Recognition of a DUF4304 protein surface by a helical minibinder

The surface covered by this 67-residue minibinder belongs to a DUF4304 domain-containing protein from Mesorhizobium. It is built from strands, loops and short stretches of helix, and it mixes charged side chains with aromatic and aliphatic ones.

Target sequence: MSGGEEAIVQALVETASHYGFRGVRAKNFYREWPETICVLNLQKSSWGPQFYINAAVWFARLGPERRPKEYNCHIRWRVNSQMEDEQSKAFEQALNLEHPLPDDQRLSLIKDGVDAYGFRLLSRCDSEEAALRVADECEPQVMVALAARSQEKAN

Starting binder sequence: MTEEEKKEKLKKKMKKLIKELIKLNPKKEKQYKKLAKFTLDGDESSVEKLEKNVEFLTEMVKKVKKK

Folding the sequences together gives this model.
């Protein structure tokens, strides 16, 4: 693992710990409430040393998964889609290991971004109702499953 | 059909759905382009992920048409 990748992982591990999320192989971070499972996901590009950070919420009534894959969750957003353009660009560059950046600056940029637009928003998603309110605030840069807005249980 | 052919077909469908969103609400073009990056960027090795993204975008188009 390179120093740049270590900085990314360190930013996620430290911030996840602050918000009570438990990490799985430093790629997925979970926190569970009675109605919801909140997920922060570190996604690696297949084509190079570029990463993406995604947030997601799983509704427990819709299925039994305890460690759902981010893309199967019922509410999904890209963390930096919620940022102003300059911060979003800097965040994307910090996630690209080909971009020259001191490790401490990379760590700080990622930590600030995932704090405000990842874990903090996810920590509000402690019920279905609260999660849907967060999703409404993130529109239109959020994906919400039809089933998440229905009162019917999954079969 | 090969897995790569399935992925390309799904990506073409996602691009069409994003264009439809922009056509339906041009004032949100910037936001929909950010959504396109979310759905089209990243790890392209999973047909399942692309299928879920198409499903989400399809529902979003339906929702915008009803407004």
């Amino acid at each position: 693992m390179s120093g740049g990748e270590e900085a990314i992982v360190q930013a996620l591990v430290e911030t996840a710990s602050h918000y009570g999320f438990r990490g799985v192989r430093a790629k997925n971070f979970y926190r569970e409430w009675p109605e919801t499972i909140c997920v922060l996901n570190l996604q690696k590009s297949s084509w190079g040393p570029q990463f993406y950070i995604n947030a997601a919420v799983w509704f427990a009534r819709l299925g039994p998964e305890r460690r759902p894959k981010e893309y199967n969750c019922h509410i999904r957003w890209r963390v930096n889609s919620q940022m102003e353009d300059e911060q979003s660009k800097a965040f994307e560059q910090a996630l690209n290991l080909e971009h020259p950046l001191p490790d401490d600056q990379r760590l700080s940029l990622i930590k600030d971004g995932v704090d405000a637009y990842g874990f903090r928003l996810l920590s509000r998603c402690d019920s279905e109702e609260a999660a849907l309110r967060v999703a409404d605030e993130c529109e239109p840069q959020v994906m919400v499953a039809l089933a998440a807005r229905s009162q019917e249980k999954a079969n | 059909m090969t897995e790569e052919e399935k992925k390309e077909k799904l990506k073409k469908k996602m691009k069409k759905l994003i264009k439809e969103l922009i056509k339906l609400n041009p004032k949100k073009e910037k936001q929909y382009k950010k959504l396109a990056k979310f759905t089209l960027d990243g790890d392209e090795s999973s047909v399942e992920k692309l299928e879920k993204n198409v499903e989400f975008l399809t529902e979003m188009v339906k929702k915008v048409k009803k407004k």

Structures and outcomes are computed rather than measured, so every verdict on binding is a prediction from a modelled interface.

At the start, the binder's second helix lays Phe38 against target Arg76, Trp77, Arg78 and Met143, while its lysines pair with target Asp85 and Glu92. A connecting loop leads to the third helix, where Phe56 rests on target Arg76, Met143, Val144 and Ala145. Each trial makes substitutions in the best binder so far, called the baseline, and they are kept only if the prediction improves.

With Ser45→Glu + Phe56→Lys, the predicted association with the target deteriorates. Binder position 45, in the loop, only grazes target Ser46 in either form. In the third helix, Lys56 keeps target Met143 but gives up the ring's other packing and brings a positive charge near target Arg76. Lost packing and repulsion probably both contribute.

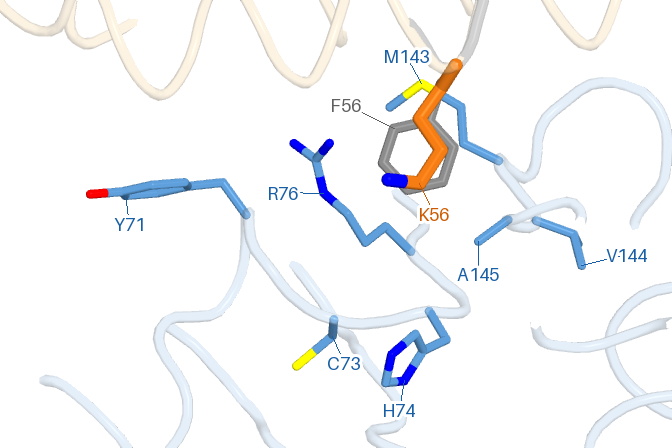
Phe56→Lys near target Arg76 and Met143, with the old side chain gray, the new one orange and target residues blue. Only one of the repeated predictions is pictured each time, with dashes for its possible hydrogen bonds; the text follows the consensus of the predictions, so the two can differ.

The predicted affinity conferred by Gln31→Tyr + Ser46→Leu roughly equals that of the baseline. Tyr31, in the second helix, lies on target Pro140 and Gln141 as the glutamine does, and binder loop position 46 stays at the fringe of target Tyr71. The larger side chains find no new partners.

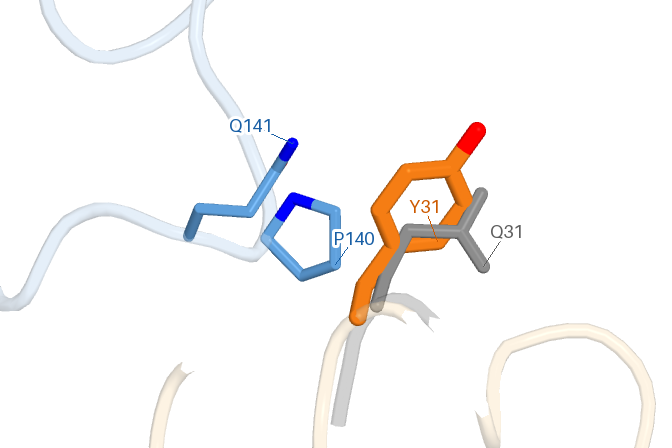
Gln31→Tyr beside target Pro140 and Gln141.

The modelled grip of the Glu44→Leu + Phe56→Trp variant loosens sharply. Loop position 44 remains marginal, but Trp56 holds only target Met143, and binder Lys49 loses its hydrogen bond to target Gln43. The double ring may be too bulky to sit where phenylalanine does.

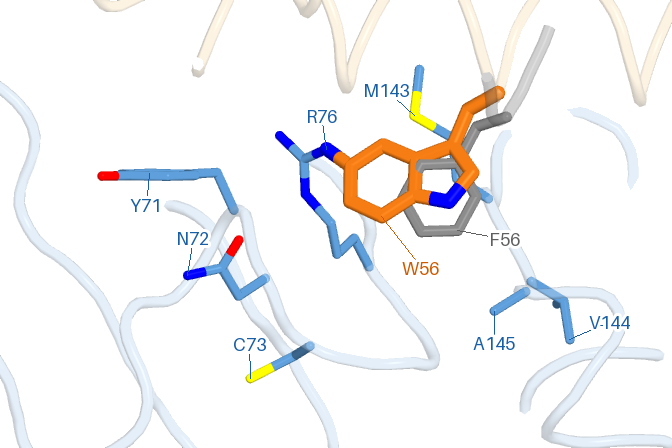
Phe56→Trp with target Arg76, Met143, Val144 and Ala145.

With Tyr32→Gly + Glu44→Leu + Lys52→Ala + Met60→Ala, the predicted association deteriorates greatly. No reliable bound arrangement emerges, so new contacts cannot be read. In the baseline, binder Tyr32 rests on target Pro140, while the other three residues hardly reach the target. Glycine removes that ring and may destabilize the second helix, though its effect cannot be separated from the rest.

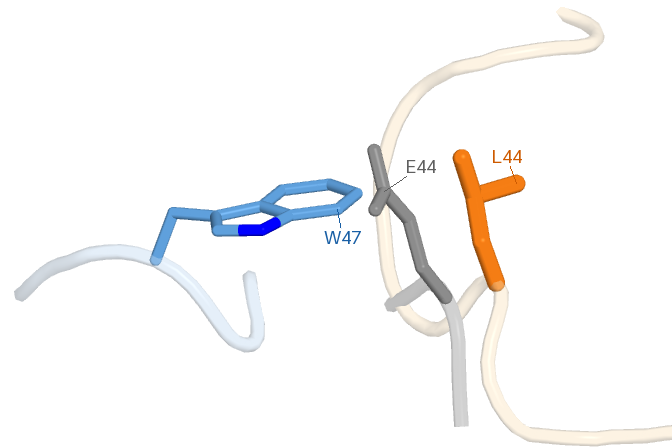
Glu44→Leu beside target Trp47.

The computed affinity conferred by Phe38→Ile + Glu44→Leu trails that of the baseline. Ile38 keeps target Arg78 and reaches Ser81, but leaves Arg76, Trp77 and Met143. Binder Leu44 has no lasting contact, and the bond from Lys49 to target Gln43 disappears. A compact, branched side chain seems unable to span the surface that a flat ring covers.

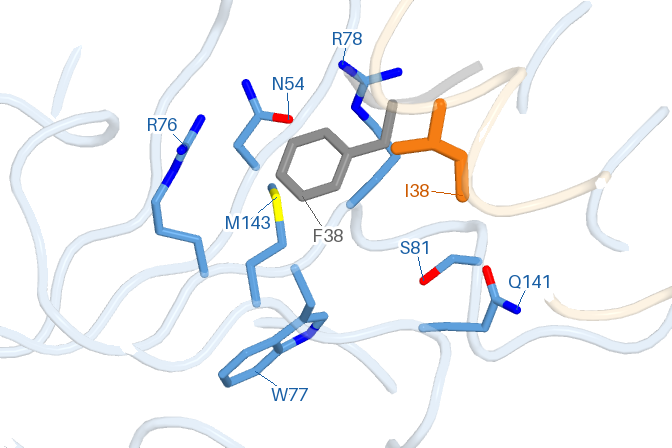
Phe38→Ile with target Arg76, Trp77, Arg78, Ser81 and Met143.

The predicted grip of the Glu48→Asp + Glu59→Leu variant neither tightens nor loosens appreciably. In the third helix, the shorter Asp48 withdraws from target Tyr71, while Leu59 settles against target Leu146. Binder Asp43 also gains packing with target Trp47, and the gains and the loss plausibly cancel.

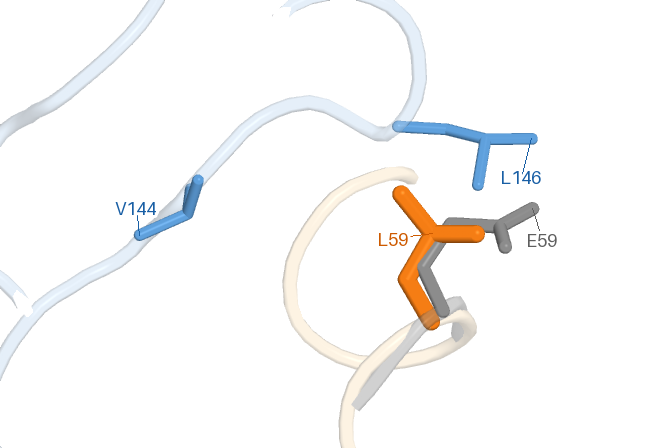
Glu59→Leu near target Val144 and Leu146.

With Thr39→Ala + Lys49→Asn, the predicted association improves, and both substitutions enter the baseline. Ala39, in the second helix, largely gives up the threonine's contact with target Met143. Asn49, in the third, stays on target Tyr71 but lacks the lysine's hydrogen bond to target Gln43. These losses do not explain the gain. Alanine suits a helix better than threonine, and removing a positive charge near target Arg76 could help, but neither idea is tested alone.

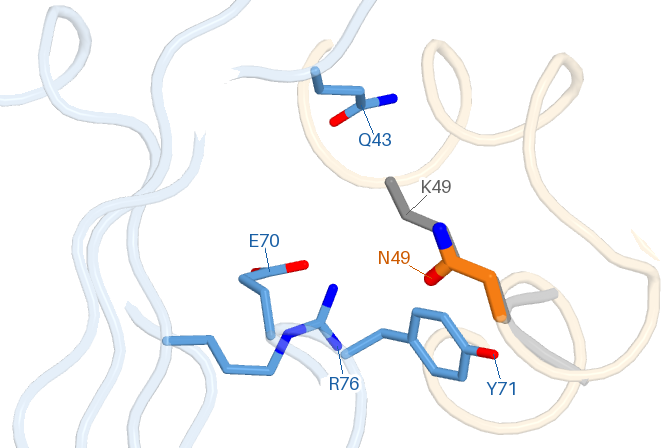
Lys49→Asn with target Gln43, Glu70, Tyr71 and Arg76.

The affinity expected from Asp43→Gly + Met60→Arg about equals that of the new baseline. Both original residues make little contact. Gly43 gives the loop a backbone hydrogen bond to target Ser46, while Arg60, in the third helix, forms a salt bridge with target Glu139 and bonds to the backbone of target Pro140 and Val142. Binder Lys63 loses its own bridge to that glutamate, so the arginine may partly be replacing an existing interaction.

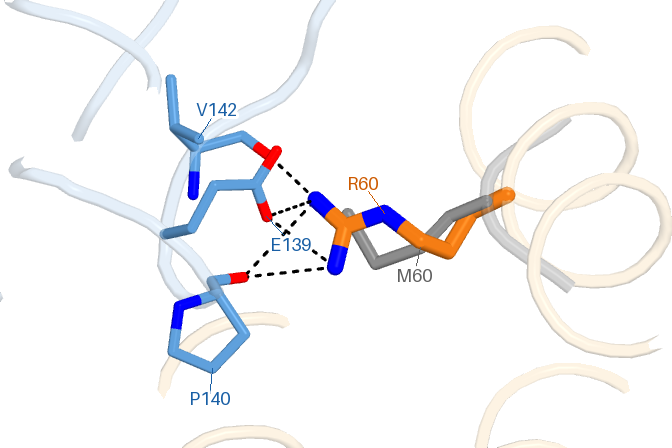
Met60→Arg with target Glu139, Pro140 and Val142.

The modelled grip of the Asp41→Glu + Phe56→His variant is essentially unchanged. In the loop, Glu41 preserves the aspartate's packing with target Tyr52 and its salt bridge to target Arg78. His56 loses target Val144 but still lies against Arg76, Met143 and Ala145, adding a hydrogen bond to the arginine. A flat ring of similar size appears to be an adequate substitute even when polar.

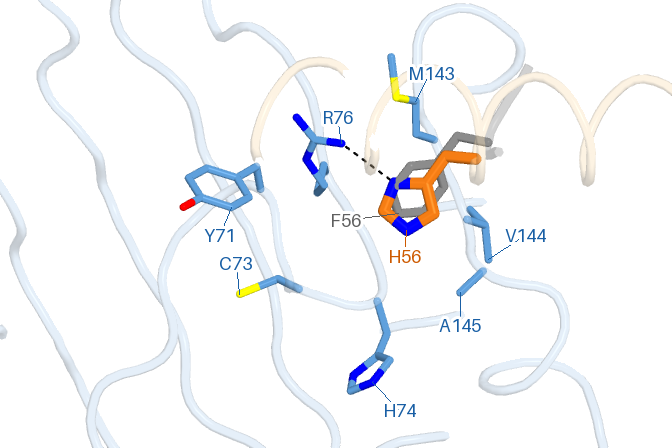
Phe56→His with target Arg76, Met143, Val144 and Ala145.

With Gln31→Arg + Phe56→Val, the computed association deteriorates markedly. Arg31 retains the old packing and adds a hydrogen bond to target Gln141. Val56 touches target Met143 and Val144 but no longer Arg76 or Ala145, and binder Asp41 and Glu48 lose their packing with target Tyr52 and Tyr71, respectively. The missing ring is the likelier cause, and valine is also a poor helix former.

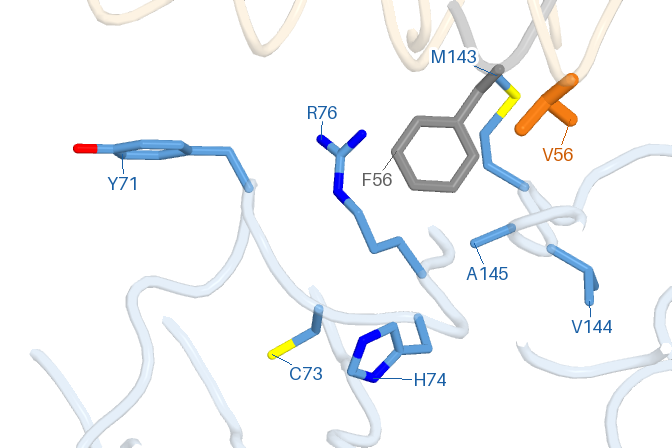
Phe56→Val with target Arg76, Met143, Val144 and Ala145.

The predicted affinity conferred by Gln31→Tyr + Glu44→Val + Asn49→Val + Phe56→Val falls far below that of the baseline. Val49 maintains contact with target Tyr71, but Tyr31 loses target Gln141, and Val44 gives up target Ser45 and the hydrogen bond to target Trp47. Val56 reaches only target Met143. The result again suggests a need for the ring, although several losses coincide.

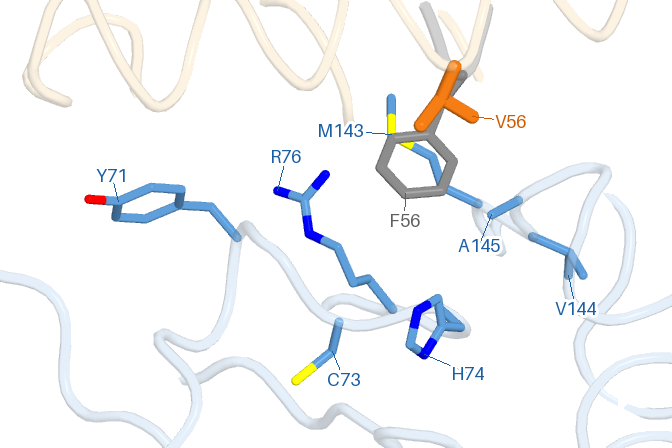
Phe56→Val near target Met143, Arg76 and neighbouring residues.

The modelled grip of the Asp43→Gly + Glu44→Asn + Ser45→Leu + Met60→Arg variant tightens, and all four substitutions join the baseline. Asn44 still leans on target Trp47 but hydrogen bonds to target Ser46 instead of the tryptophan. Binder Gly43 and Leu45 only skim the surface, Asp41 gains a backbone hydrogen bond with target Arg78, and Arg60 again takes over target Glu139 from binder Lys63. Since Gly43 and Arg60 together are neutral in the earlier trial, the difference points to Asn44, Leu45 or both, perhaps helped by glycine's flexibility in reshaping the loop.

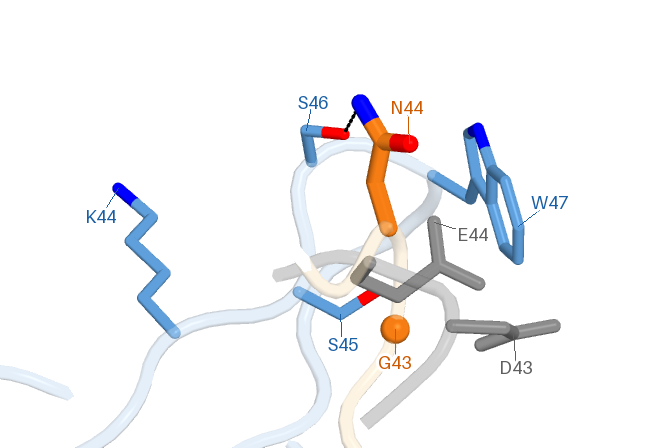
Glu44→Asn + Asp43→Gly with target Lys44, Ser45, Ser46 and Trp47.

With Asp41→Glu + Lys52→Asn, the predicted association deteriorates severely. Glu41 trades its backbone bond with target Arg78 for a salt bridge and also engages target Gln43 and Tyr52. Asn52, in the third helix, replaces packing against target Tyr71 with hydrogen bonds to that residue's backbone and to target Asn72. Meanwhile, binder Gly42 loses its backbone bond to target Gln43, and Asn44 releases target Ser46 and Trp47. Glu41 is tolerated in the earlier loop, so the cost may lie in disturbing the remodelled loop or in losing the lysine's packing.

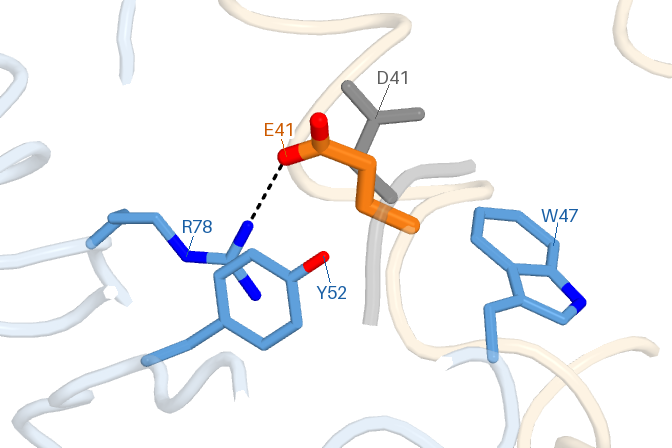
Asp41→Glu with target Trp47, Tyr52 and Arg78.

The computed affinity conferred by Asn49→Tyr + Arg60→Met is about level with the baseline. Tyr49 remains on target Tyr71 and adds hydrogen bonds to target Glu70 and Arg76. Met60 forfeits the arginine's polar contacts, but binder Lys63 recovers its bridge to target Glu139. It seems that either basic residue can serve this glutamate.

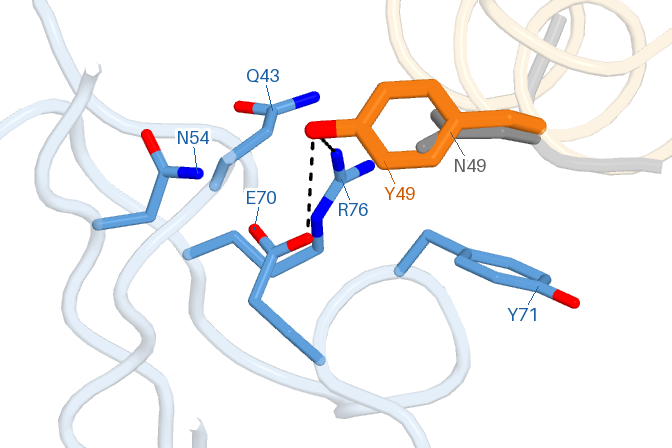
Asn49→Tyr with target Glu70, Tyr71 and Arg76.

The predicted grip of the Phe38→Arg + Gly42→Glu variant loosens greatly. Arg38 pairs with target Glu70, but loses target Met143 and sits close to the positive charges of target Arg76 and Arg78. Glu42 exchanges the glycine's backbone bond to target Gln43 for packing with target Tyr52 and a bridge to Arg78, while approaching the negative target Glu92. Each new salt bridge thus comes with a repulsion, which probably compounds the loss of the ring.

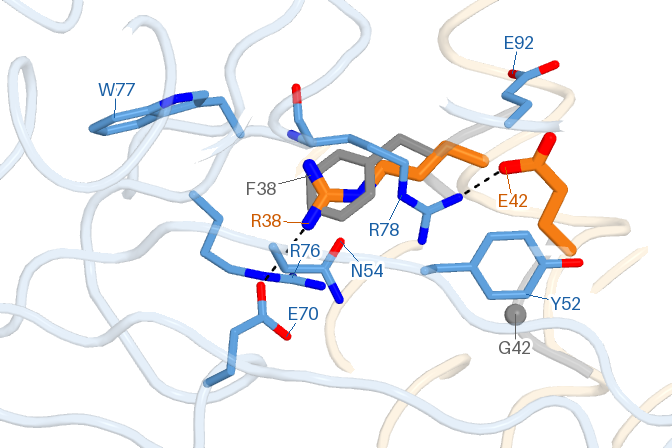
Phe38→Arg + Gly42→Glu with target Tyr52, Glu70, Arg76, Arg78 and Glu92.

With Lys11→Ala + Leu35→Met + Glu48→Asn + Glu59→Gln, the modelled association deteriorates steeply, and the binder cannot be placed with confidence. In the baseline, Lys11 of the first helix is peripheral, Leu35 of the second covers target Gln141 and Met143, Glu48 bonds to and rests on target Tyr71, and Glu59 bonds to the backbone of target Leu146. Several contacts are put at risk together, and no single cause can be identified.

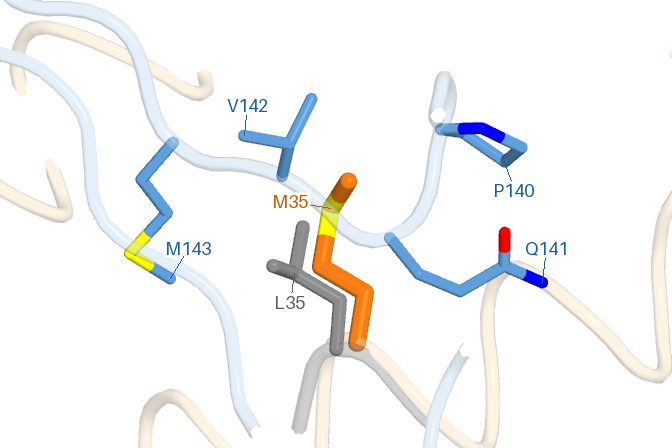
Leu35→Met with target Pro140, Gln141, Val142 and Met143.

The affinity expected from Lys11→Ala + Gly43→Ile + Leu45→Ser + Lys52→Phe trails the baseline by a wide margin. Binder positions 11 and 45 make little or no contact in either form. Ile43 gains packing with target Trp47, and Phe52 shifts from target Tyr71 to Asn72. The backbone hydrogen bonds involving binder Asp41, Gly42 and Glu59 all vanish, which suggests that the added bulk disturbs how the loop and third helix are seated.

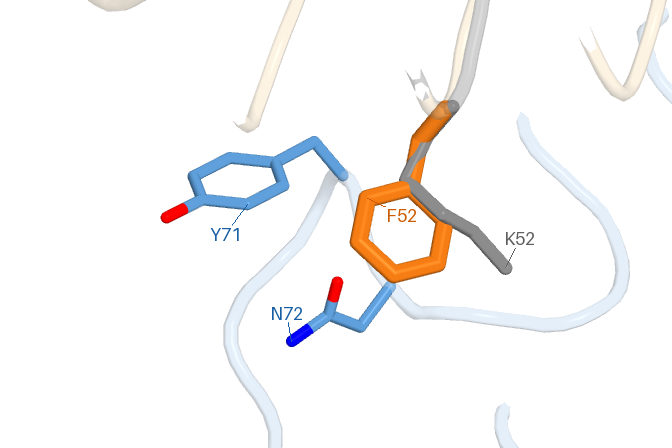
Lys52→Phe beside target Tyr71 and Asn72.

The predicted grip of the Lys28→Arg + Glu48→Leu + Asn53→Leu + Phe56→Leu variant loosens drastically, leaving no trustworthy model of the complex. In the baseline, loop residue Lys28 merely brushes target Pro140, whereas Glu48 and Asn53 hydrogen bond to target Tyr71 and Arg76, respectively. Leucine side chains can supply neither those bonds nor the flat face of Phe56, so the third helix probably loses much of its fit.

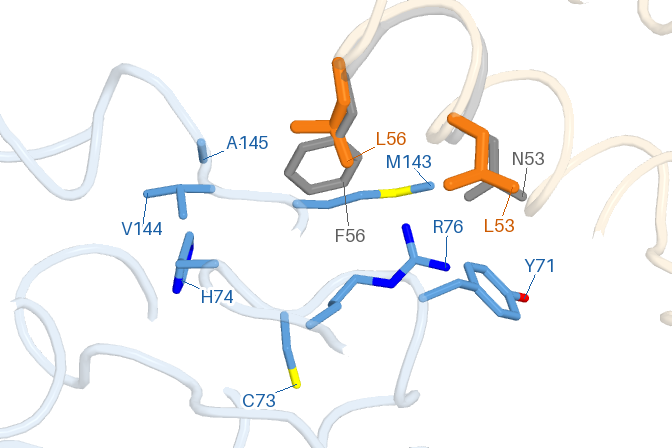
Phe56→Leu + Asn53→Leu, with the variant laid onto the earlier design's pose, near target Tyr71, Arg76 and Met143.

The best design overall carries Thr39→Ala + Asp43→Gly + Glu44→Asn + Ser45→Leu + Lys49→Asn + Met60→Arg. It is predicted to bind far better than the starting design, and its interface is modelled with confidence.

Final binder sequence: MTEEEKKEKLKKKMKKLIKELIKLNPKKEKQYKKLAKFALDGGNLSVENLEKNVEFLTERVKKVKKK

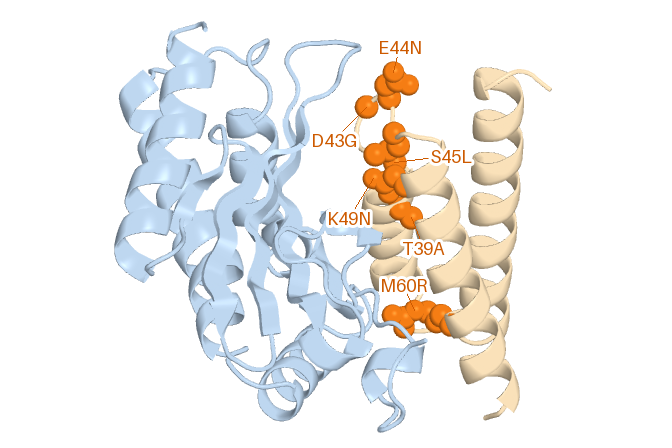
The whole final complex, with the target pale blue, the binder pale orange and side chains that differ from the start as orange spheres.

The predictions favor a binder that sets flat rings of moderate size against target Arg76 and Met143. At binder position 38, phenylalanine is preferred to isoleucine or arginine. At 56, phenylalanine or histidine serves, whereas every variant bearing lysine, tryptophan, valine or leucine fares worse. These preferences are inferred from substitutions made in combination.

Around the rings, the favored binder packs Gln31 and Leu35 on the target loop from Pro140 to Met143, offers Asn53 to target Arg76, and gathers Glu48, Asn49 and Lys52 around target Tyr71. Lysines at 30, 34 and 37 meet target Asp85 and Glu92, and a basic residue at 60 or 63 meets target Glu139. The best predicted loop has Asp41, glycines at 42 and 43, Asn44 and Leu45, and hydrogen bonds to target Gln43, Ser46 and Arg78. The changes to avoid are those that remove either ring, put positive charge directly against the target's arginines, or add side-chain contacts while pulling that loop away from several of its hydrogen bonds.